Sequence changes in a nanobody against an OmpH family outer membrane protein from Leucothrix

The target is an OmpH family outer membrane protein from Leucothrix, and the sequence shown may be one domain of it. The binder is a nanobody, a single antibody domain that usually holds its target through three loops called CDR1, CDR2 and CDR3.

Target sequence: MLYRSLSVAIIVLLSWFTYASMQSNQQIKQQLSLLQSQFGQNVEPLVEKQLLMNEQMEQIRAYMTKQDQIAKEKKKVEASLSRQKQITALYATYSKVLKADALRGAKKYPEASALLKGTKKEIWKAGDLYKEHQKSLRGLMQTIDALVNAWNAKDGSKNAAKVYNTLDKVLQDKSK
Starting nanobody sequence: EVQLVESGGGLVQAGGSLRLSCVASGIPFYKGLSAWYRQPPGNERDWVATIHRRSTAYADSVKGRFTVSRDNAKNTLYLQMNSLEPEDTATYYCWDESKSIWGQGTLVTVSS

Predicted complex (target, then binder):
Amino acid sequence: MLYRSLSVAIIVLLSWFTYASMQSNQQIKQQLSLLQSQFGQNVEPLVEKQLLMNEQMEQIRAYMTKQDQIAKEKKKVEASLSRQKQITALYATYSKVLKADALRGAKKYPEASALLKGTKKEIWKAGDLYKEHQKSLRGLMQTIDALVNAWNAKDGSKNAAKVYNTLDKVLQDKSK
Amino acid sequence: EVQLVESGGGLVQAGGSLRLSCVASGIPFYKGLSAWYRQPPGNERDWVATIHRRSTAYADSVKGRFTVSRDNAKNTLYLQMNSLEPEDTATYYCWDESKSIWGQGTLVTVSS
Repeated sequence: MLYRSLSVAIIVLLSWFTYASMQSNQQIKQQLSLLQSQFGQNVEPLVEKQLLMNEQMEQIRAYMTKQDQIAKEKKKVEASLSRQKQITALYATYSKVLKADALRGAKKYPEASALLKGTKKEIWKAGDLYKEHQKSLRGLMQTIDALVNAWNAKDGSKNAAKVYNTLDKVLQDKSK
Repeated sequence: EVQLVESGGGLVQAGGSLRLSCVASGIPFYKGLSAWYRQPPGNERDWVATIHRRSTAYADSVKGRFTVSRDNAKNTLYLQMNSLEPEDTATYYCWDESKSIWGQGTLVTVSS
């Protein structure tokens, strides 16, 4: 009688253990399937987003490189333009001195003196731009004042040769 | 010893062109200032154009129509006159600053 009760208890316990183990295996399979689904839904789109962001970063990098090249060329063109404007302004001043001296030669003294006086500002500024010629260019201020005074007194005996020869020398040195 | 000889003047119709030449002897043009002046009939001599080395200047009445140039190898100064008007009628003189000398002049007559 005791032997039968113990055998039934053992069979019941084994059956219960087998059933519990099968339930645990199914819960593990469900958790693995859920984890696989979460990985596919959450991680795979992040990898695609990373690849797209890397592609966009390459496009941005290429754009920034191109903008840097354009900025470099712009600075180069601006510097060349500034140099050409300075040379052109000094040539225009040189031409004005030639015109003033020709007006003196034609005895048009008011026009000659006014035009020559008008060149002083640009000649002074040229002394800042052409430092190696600063002394000679700024020395012309006294020369121009003396010529303007002489021409205003209808004394055309003195020409502007010192002025236009100095400007020619500066431009020869700088236009090479 | 030093001479300036102008040539190339003549009669031309309004709107026409002429090129004046000034040949120098005894001086090199390229070292100094050279100029063209003109004297209209019954009027005073008036400035036209100046060249000094590679820079030029023009009277307002001729700017854009006249061009002064120099051929250093031929020691010759030129005045190219385009779009001539009757008011350009004058005797044209070459001037050299270094010797303060004039040429004898060349007459330009522009008819309407």

Every structure and every outcome described here was computed by a model, and nothing was measured in a laboratory. Residues in both chains are numbered sequentially along the sequences shown, so the nanobody numbers don't follow an antibody scheme.

The first trial made two changes in CDR2 of the starting nanobody, R53K/A57W. The pair was predicted to weaken binding greatly, so the starting design remained the template. In the template, the binder's R53 lay against the target's D168 and formed a salt bridge with it, while the small A57 rested on the target's L98 and K99. With both changes in place, the model no longer gave a reliable arrangement of the two proteins. K53 keeps the positive charge, whereas W57 is far larger than alanine, so crowding at 57 is a possible cause. The two changes were made together, however, and this result can't separate them.

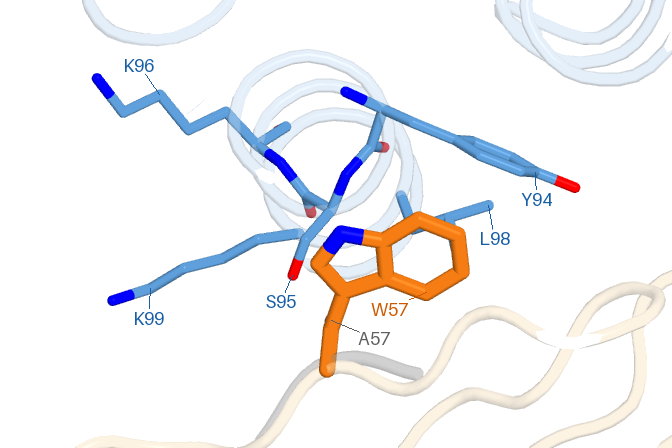
A57W in the binder, with the old side chain in gray, the new one in orange and target residues Y94, S95, K96, L98 and K99 in blue; the variant is laid onto the earlier design's pose. These views use one predicted model apiece and draw its polar contacts as dashes; only those that persist from model to model count as bonds in the text.

The next trial turned to CDR1 with L33R. This variant ranked far worse, and the template was again unchanged. The binder's L33 is a greasy side chain that packed on the ring of the target's Y164. Arginine is longer and carries a positive charge, and the model could not place the variant with any confidence. The likely reason is that a charged group is a poor replacement for a nonpolar one at this contact.

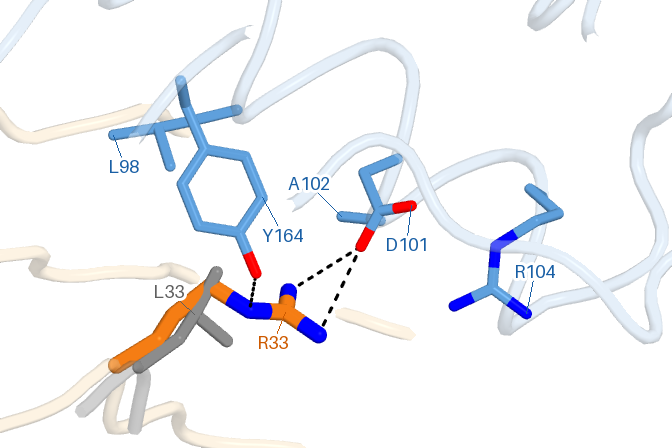
L33R in the binder, shown with target residues L98, D101, A102, R104 and Y164.

T50F came next, at the start of CDR2. It was predicted to destabilize the complex severely, and the template kept T50. That threonine is a modest side chain that touched the target's L98. Phenylalanine is nonpolar and might seem a natural partner for a leucine, yet no dependable pose came out of the prediction. Since the new side chain is much bulkier, lack of room is a reasonable inference, though the lost pose leaves no contacts to confirm it.

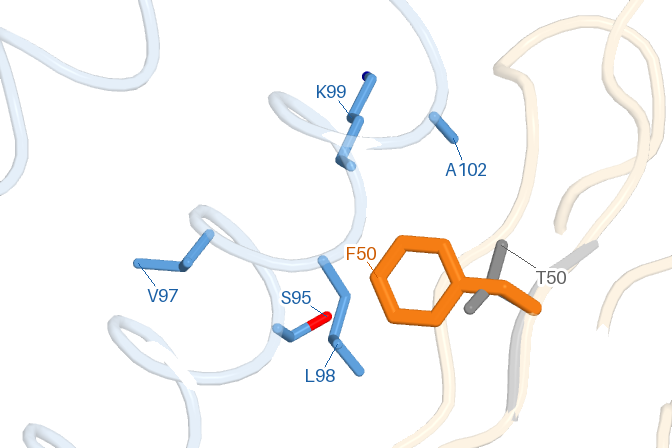
T50F in the binder, laid onto the earlier design's pose, with target residues S95, V97, L98, K99 and A102.

A double change followed, L33G/S55D, joining CDR1 and CDR2. The modelled interface deteriorated drastically, so neither change was carried forward. Before them, the binder's L33 packed on the target's Y164, and S55 packed on the target's Y94. Glycine has no side chain with which to cover Y164, and aspartate brings a negative charge to a spot beside an aromatic ring. Either could have done harm, and the trial doesn't show how much each contributed to the loss of a trustworthy pose.

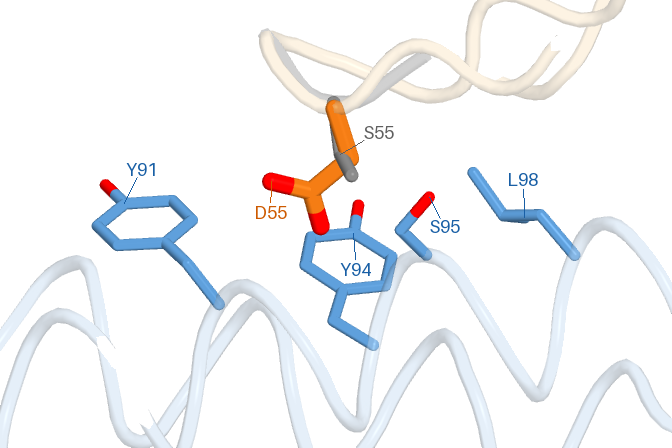
S55D in the binder, laid onto the earlier design's pose, with target residues Y91, Y94, S95 and L98.

The following trial tested H52W, in the middle of CDR2. The variant was expected to be a far weaker binder, and H52 stayed in the template. This histidine had many roles: its backbone hydrogen-bonded to the target's Y94, its side chain hydrogen-bonded to Y94 and N165, and it packed on L98, Y164 and N165. Tryptophan is aromatic too, but it is larger and has a different polar pattern. The model found no convincing pose for it, which suggests that aromatic character alone can't replace what H52 does.

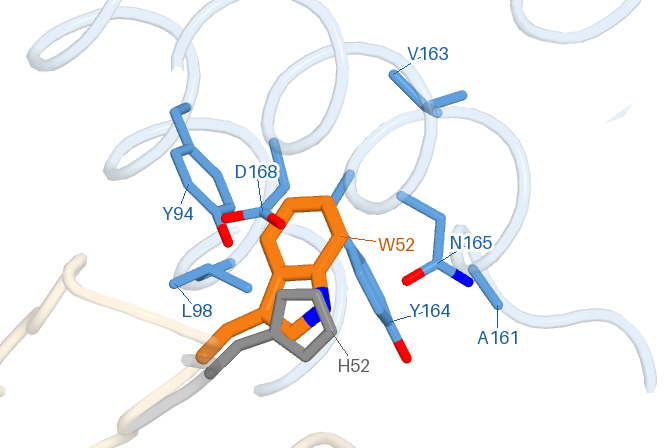
H52W in the binder, laid onto the earlier design's pose, with target residues Y94, L98, A161, V163, Y164, N165 and D168.

Attention then returned to position 55 with S55T, a small change that adds one methyl group. This variant was predicted to strengthen binding, and T55 became part of the template. The binder's S55 had touched only the target's Y94, whereas T55 packed on both Y94 and L98. The extra nonpolar contact is the probable source of the gain.

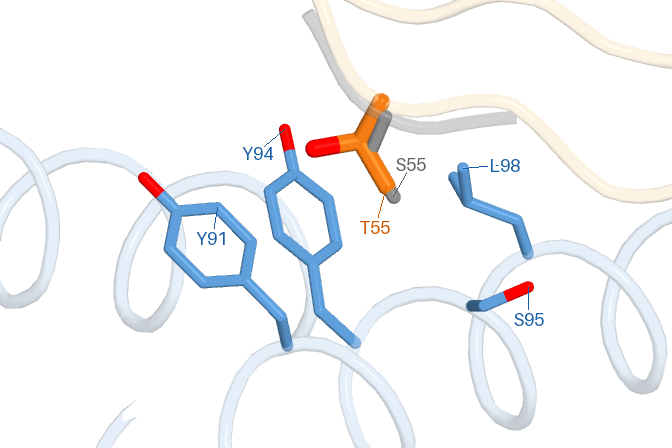
S55T in the binder, with target residues Y91, Y94, S95 and L98.

With T55 in place, L33D was tried in CDR1. It ranked far worse and was dropped, leaving L33 in the template. The contact at stake was again the packing of the binder's L33 on the target's Y164. Aspartate is short and negatively charged, and the model lost its confidence in how the proteins fit together. Arginine at this position had brought the same result with the opposite charge, so the shared problem is more likely the loss of a nonpolar side chain than the sign of the charge.

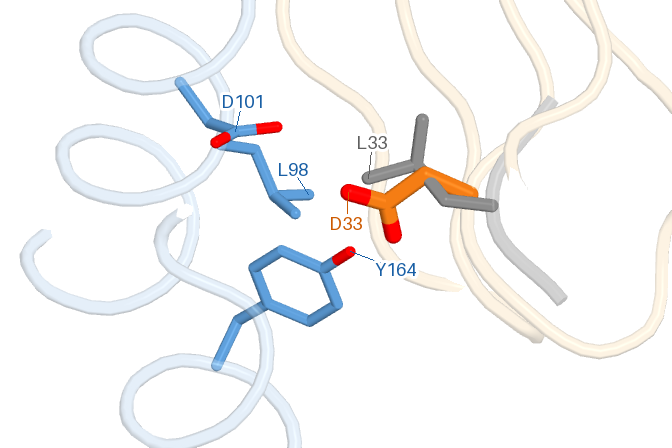
L33D in the binder, laid onto the earlier design's pose, with target residues L98, D101 and Y164.

H52Y/Y58D was the next pair, both in CDR2. Together they were predicted to destabilize the complex to a large degree, and the template kept H52 and Y58. The binder's H52 still held its hydrogen bonds and packing around the target's Y94, L98, Y164 and N165, while Y58 made only slight contact with the target's K99. A negative charge at 58 might in principle suit a lysine, but the combined variant gave no credible pose. H52 had more contacts to lose, yet the pair doesn't prove that H52Y was responsible.

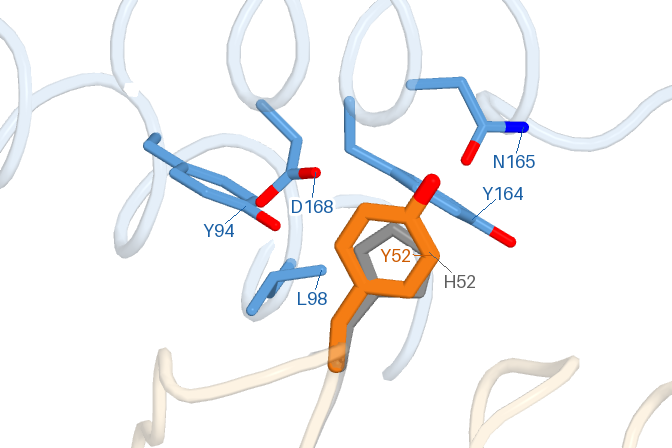
H52Y in the binder, laid onto the earlier design's pose, with target residues Y94, L98, Y164, N165 and D168.

R53G then tested the arginine of CDR2 by itself. The modelled interface deteriorated greatly, and R53 was retained. Glycine removes the whole side chain, and with it both the packing on the target's D168 and the salt bridge to that residue. No stable answer for the pose remained. Here a single change was enough, which makes the loss of the charged contact with D168 the likely explanation.

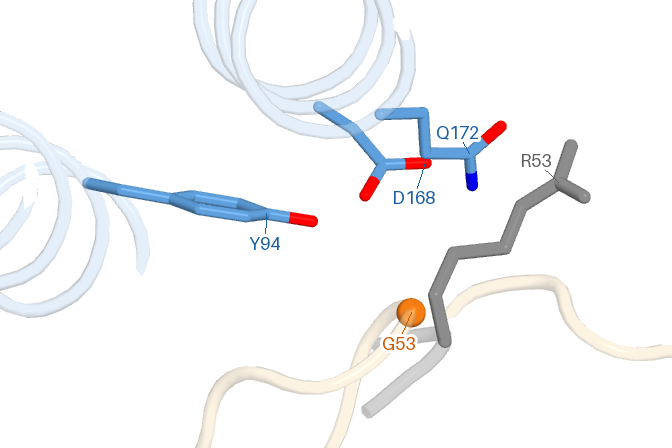
R53G in the binder, with target residues Y94, D168 and Q172.

Next came R54T/T55W, two neighbors in CDR2. The pair ranked worse, though not drastically so, and the template kept R54 and T55. In that template R54 had no lasting contact with the target, and T54 had none either. T55 had packed on the target's Y94 and L98, but W55 sat against L103, A106 and K108, because the nanobody was placed differently. A side chain as large as tryptophan may not fit the original site at 55, although the two changes were not tested apart.

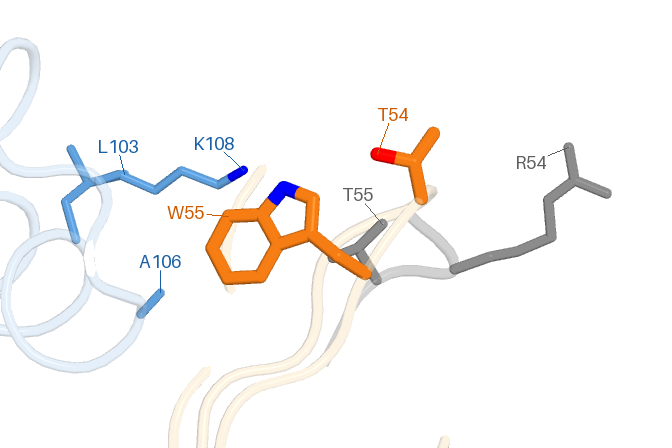
R54T/T55W in the binder, with the old binder laid onto the new pose and target residues L103, A106 and K108.

T55V kept nearly the same size at position 55 but replaced a hydroxyl with a methyl. It was expected to be a stronger binder, and V55 entered the template. T55 had packed on the target's Y94 and L98; V55 packed on Y91, Y94, S95 and L98. There were losses elsewhere: the binder's Y37 no longer hydrogen-bonded to the backbone of the target's A102, and H52 gave up its backbone hydrogen bond to Y94 and its packing on N165. The wider nonpolar contact at 55 probably outweighed them.

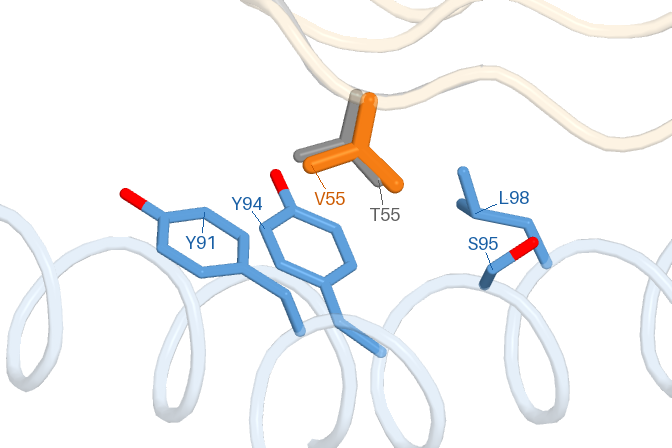
T55V in the binder, with target residues Y91, Y94, S95 and L98.

The next trial joined CDR2 and CDR3 with A57V/E97N. The pair was predicted to stabilize the complex, and both changes were carried forward. The binder's E97 had hydrogen-bonded to the target's N159 and Y164, but its negative charge lay close to another, the target's D101. N97 is neutral; its side chain hydrogen-bonded to D101, R104 and Y164, its backbone hydrogen-bonded to N159, and it also packed on N159. Removing the clash of like charges probably helped. At 57, contact moved from the target's L98 and K99 to S95. The binder's Y37 regained its hydrogen bond to the backbone of A102 and packed on A102 and G105, while V55 lost its packing on S95 and T56 lost its backbone hydrogen bond to S95. How the gain divides between the two changes is unknown.

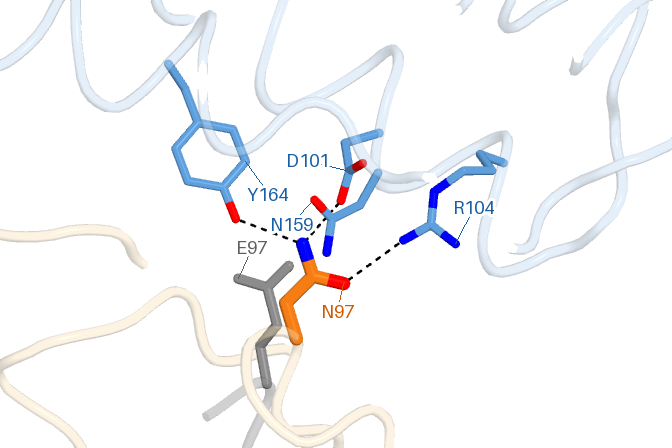
E97N in the binder, with target residues D101, R104, N159 and Y164.

R54N was then tried in CDR2. It ranked about the same, so the template kept R54. Neither the arginine nor the asparagine had a lasting contact with the target, which fits the lack of any clear effect.

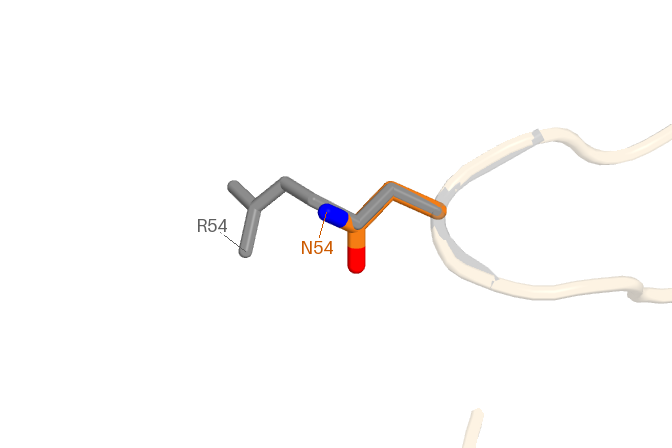
R54N in the binder, where no target residue is close enough to be drawn.

N97L changed CDR3 again, this time alone. It was predicted to weaken binding by a large margin, and N97 stayed. Leucine still packed on the target's N159 and Y164, but all of N97's hydrogen bonds, to D101, R104, Y164 and N159, were gone. The binder's Y37 also lost its packing on A102. A nonpolar side chain can't satisfy these polar neighbors, and that is the likely cost.

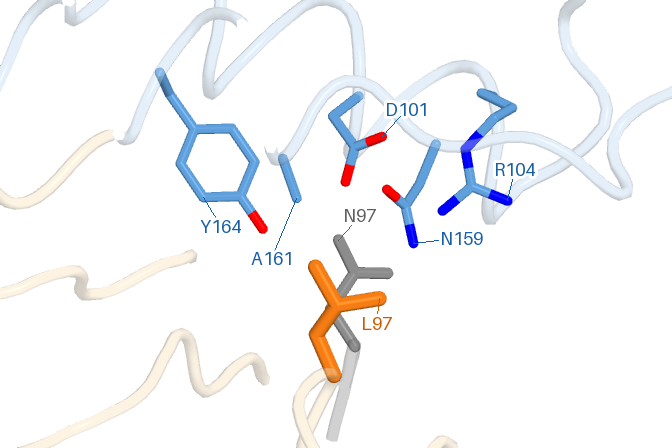
N97L in the binder, with target residues D101, R104, N159, A161 and Y164.

N97V put a smaller nonpolar residue at the same place. This variant ranked worse, a plainer loss than leucine's, and the template was not altered. V97 only grazed the target's D101, R104, N159 and Y164, and it made none of the hydrogen bonds that N97 had made. The result again points to a need for polarity here, though the contacts don't explain why valine was less harmful than leucine.

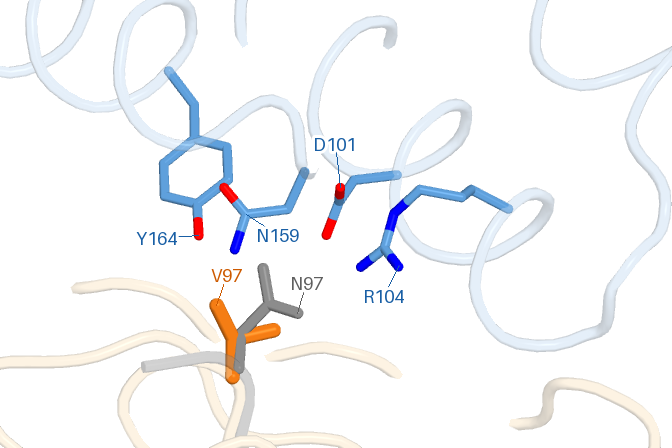
N97V in the binder, with target residues D101, R104, N159 and Y164.

Y58M was tested at the edge of CDR2. The predicted binding was essentially unchanged, and Y58 remained. In this template neither the tyrosine nor the methionine kept a steady contact with the target, so little was at stake in the exchange.

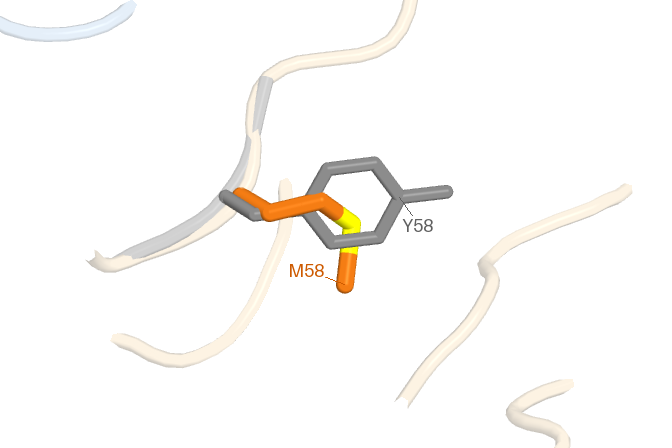
Y58M in the binder, where no target residue is close enough to be drawn.

V55H brought a polar, aromatic side chain to position 55. It was predicted to bind about as well as the template, which kept V55. The valine had packed on the target's Y91, Y94 and L98. The histidine packed on Y94 and L98 and hydrogen-bonded to S95, but no longer packed on Y91. A gained hydrogen bond may have offset the lost packing.

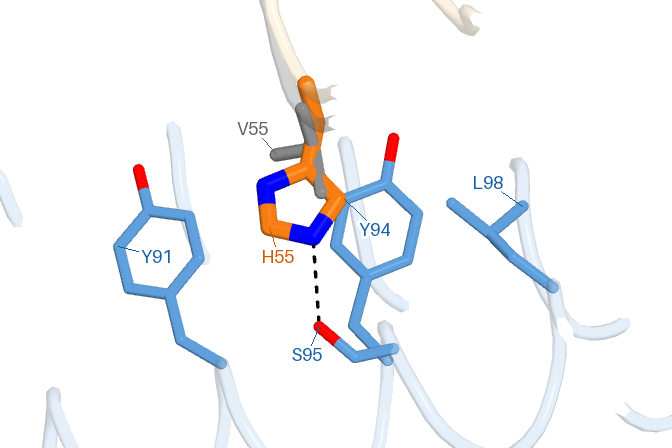
V55H in the binder, with target residues Y91, Y94, S95 and L98.

The best design overall was therefore the template holding V55, V57 and N97, which differs from the start by S55V/A57V/E97N. It ranked far better than the starting nanobody, and its predicted interface is a confident one.

Final nanobody sequence: EVQLVESGGGLVQAGGSLRLSCVASGIPFYKGLSAWYRQPPGNERDWVATIHRRVTVYADSVKGRFTVSRDNAKNTLYLQMNSLEPEDTATYYCWDNSKSIWGQGTLVTVSS

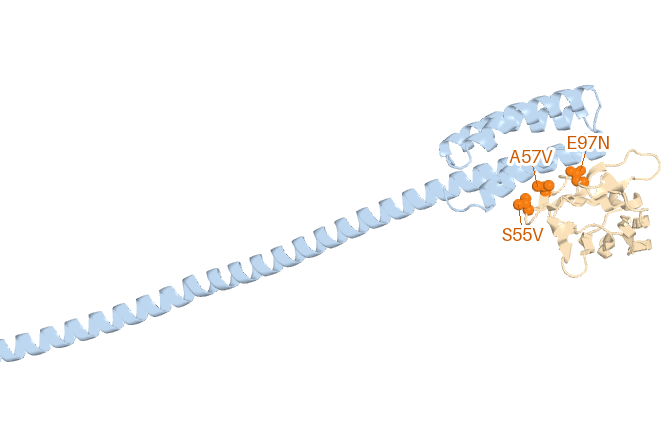
The whole final complex, with the target in pale blue, the binder in pale orange and the side chains that differ from the start as orange spheres.

Taken together, the predictions favor a binder that meets this target with a nonpolar CDR1, a closely fitted CDR2 and a polar, uncharged CDR3 contact. At position 33, they favor leucine against the target's Y164; arginine and aspartate each failed alone, and glycine failed alongside another change. At 52, they favor histidine, which bonds to Y94 and N165. Tryptophan failed there by itself, while tyrosine was tried only in a pair. At 53, arginine is favored for its salt bridge with D168. Glycine lost it, and lysine remains unjudged because it was paired with A57W.

Position 55 favors a compact side chain that packs on Y94 and L98. Threonine improved on serine, valine improved on threonine, and histidine matched valine. Aspartate and tryptophan did poorly there, but only in company with other changes. At 50, the small threonine is preferred to phenylalanine. At 57, valine was part of a successful pair and tryptophan part of a failed one, so a preference for small residues is only tentative. At 97, asparagine is favored among the target's D101, R104, N159 and Y164, and leucine and valine are best avoided.

Some binder positions were never varied, so their value is inferred from contacts alone: D46 and D60 form salt bridges with the target's K108 and K99, W47 packs on K99 and A102, and Y37 reaches A102, G105 and A106. Keeping them is the cautious choice. Positions 54 and 58 seem tolerant, since R54N and Y58M changed little, and they offer room for changes made for other reasons.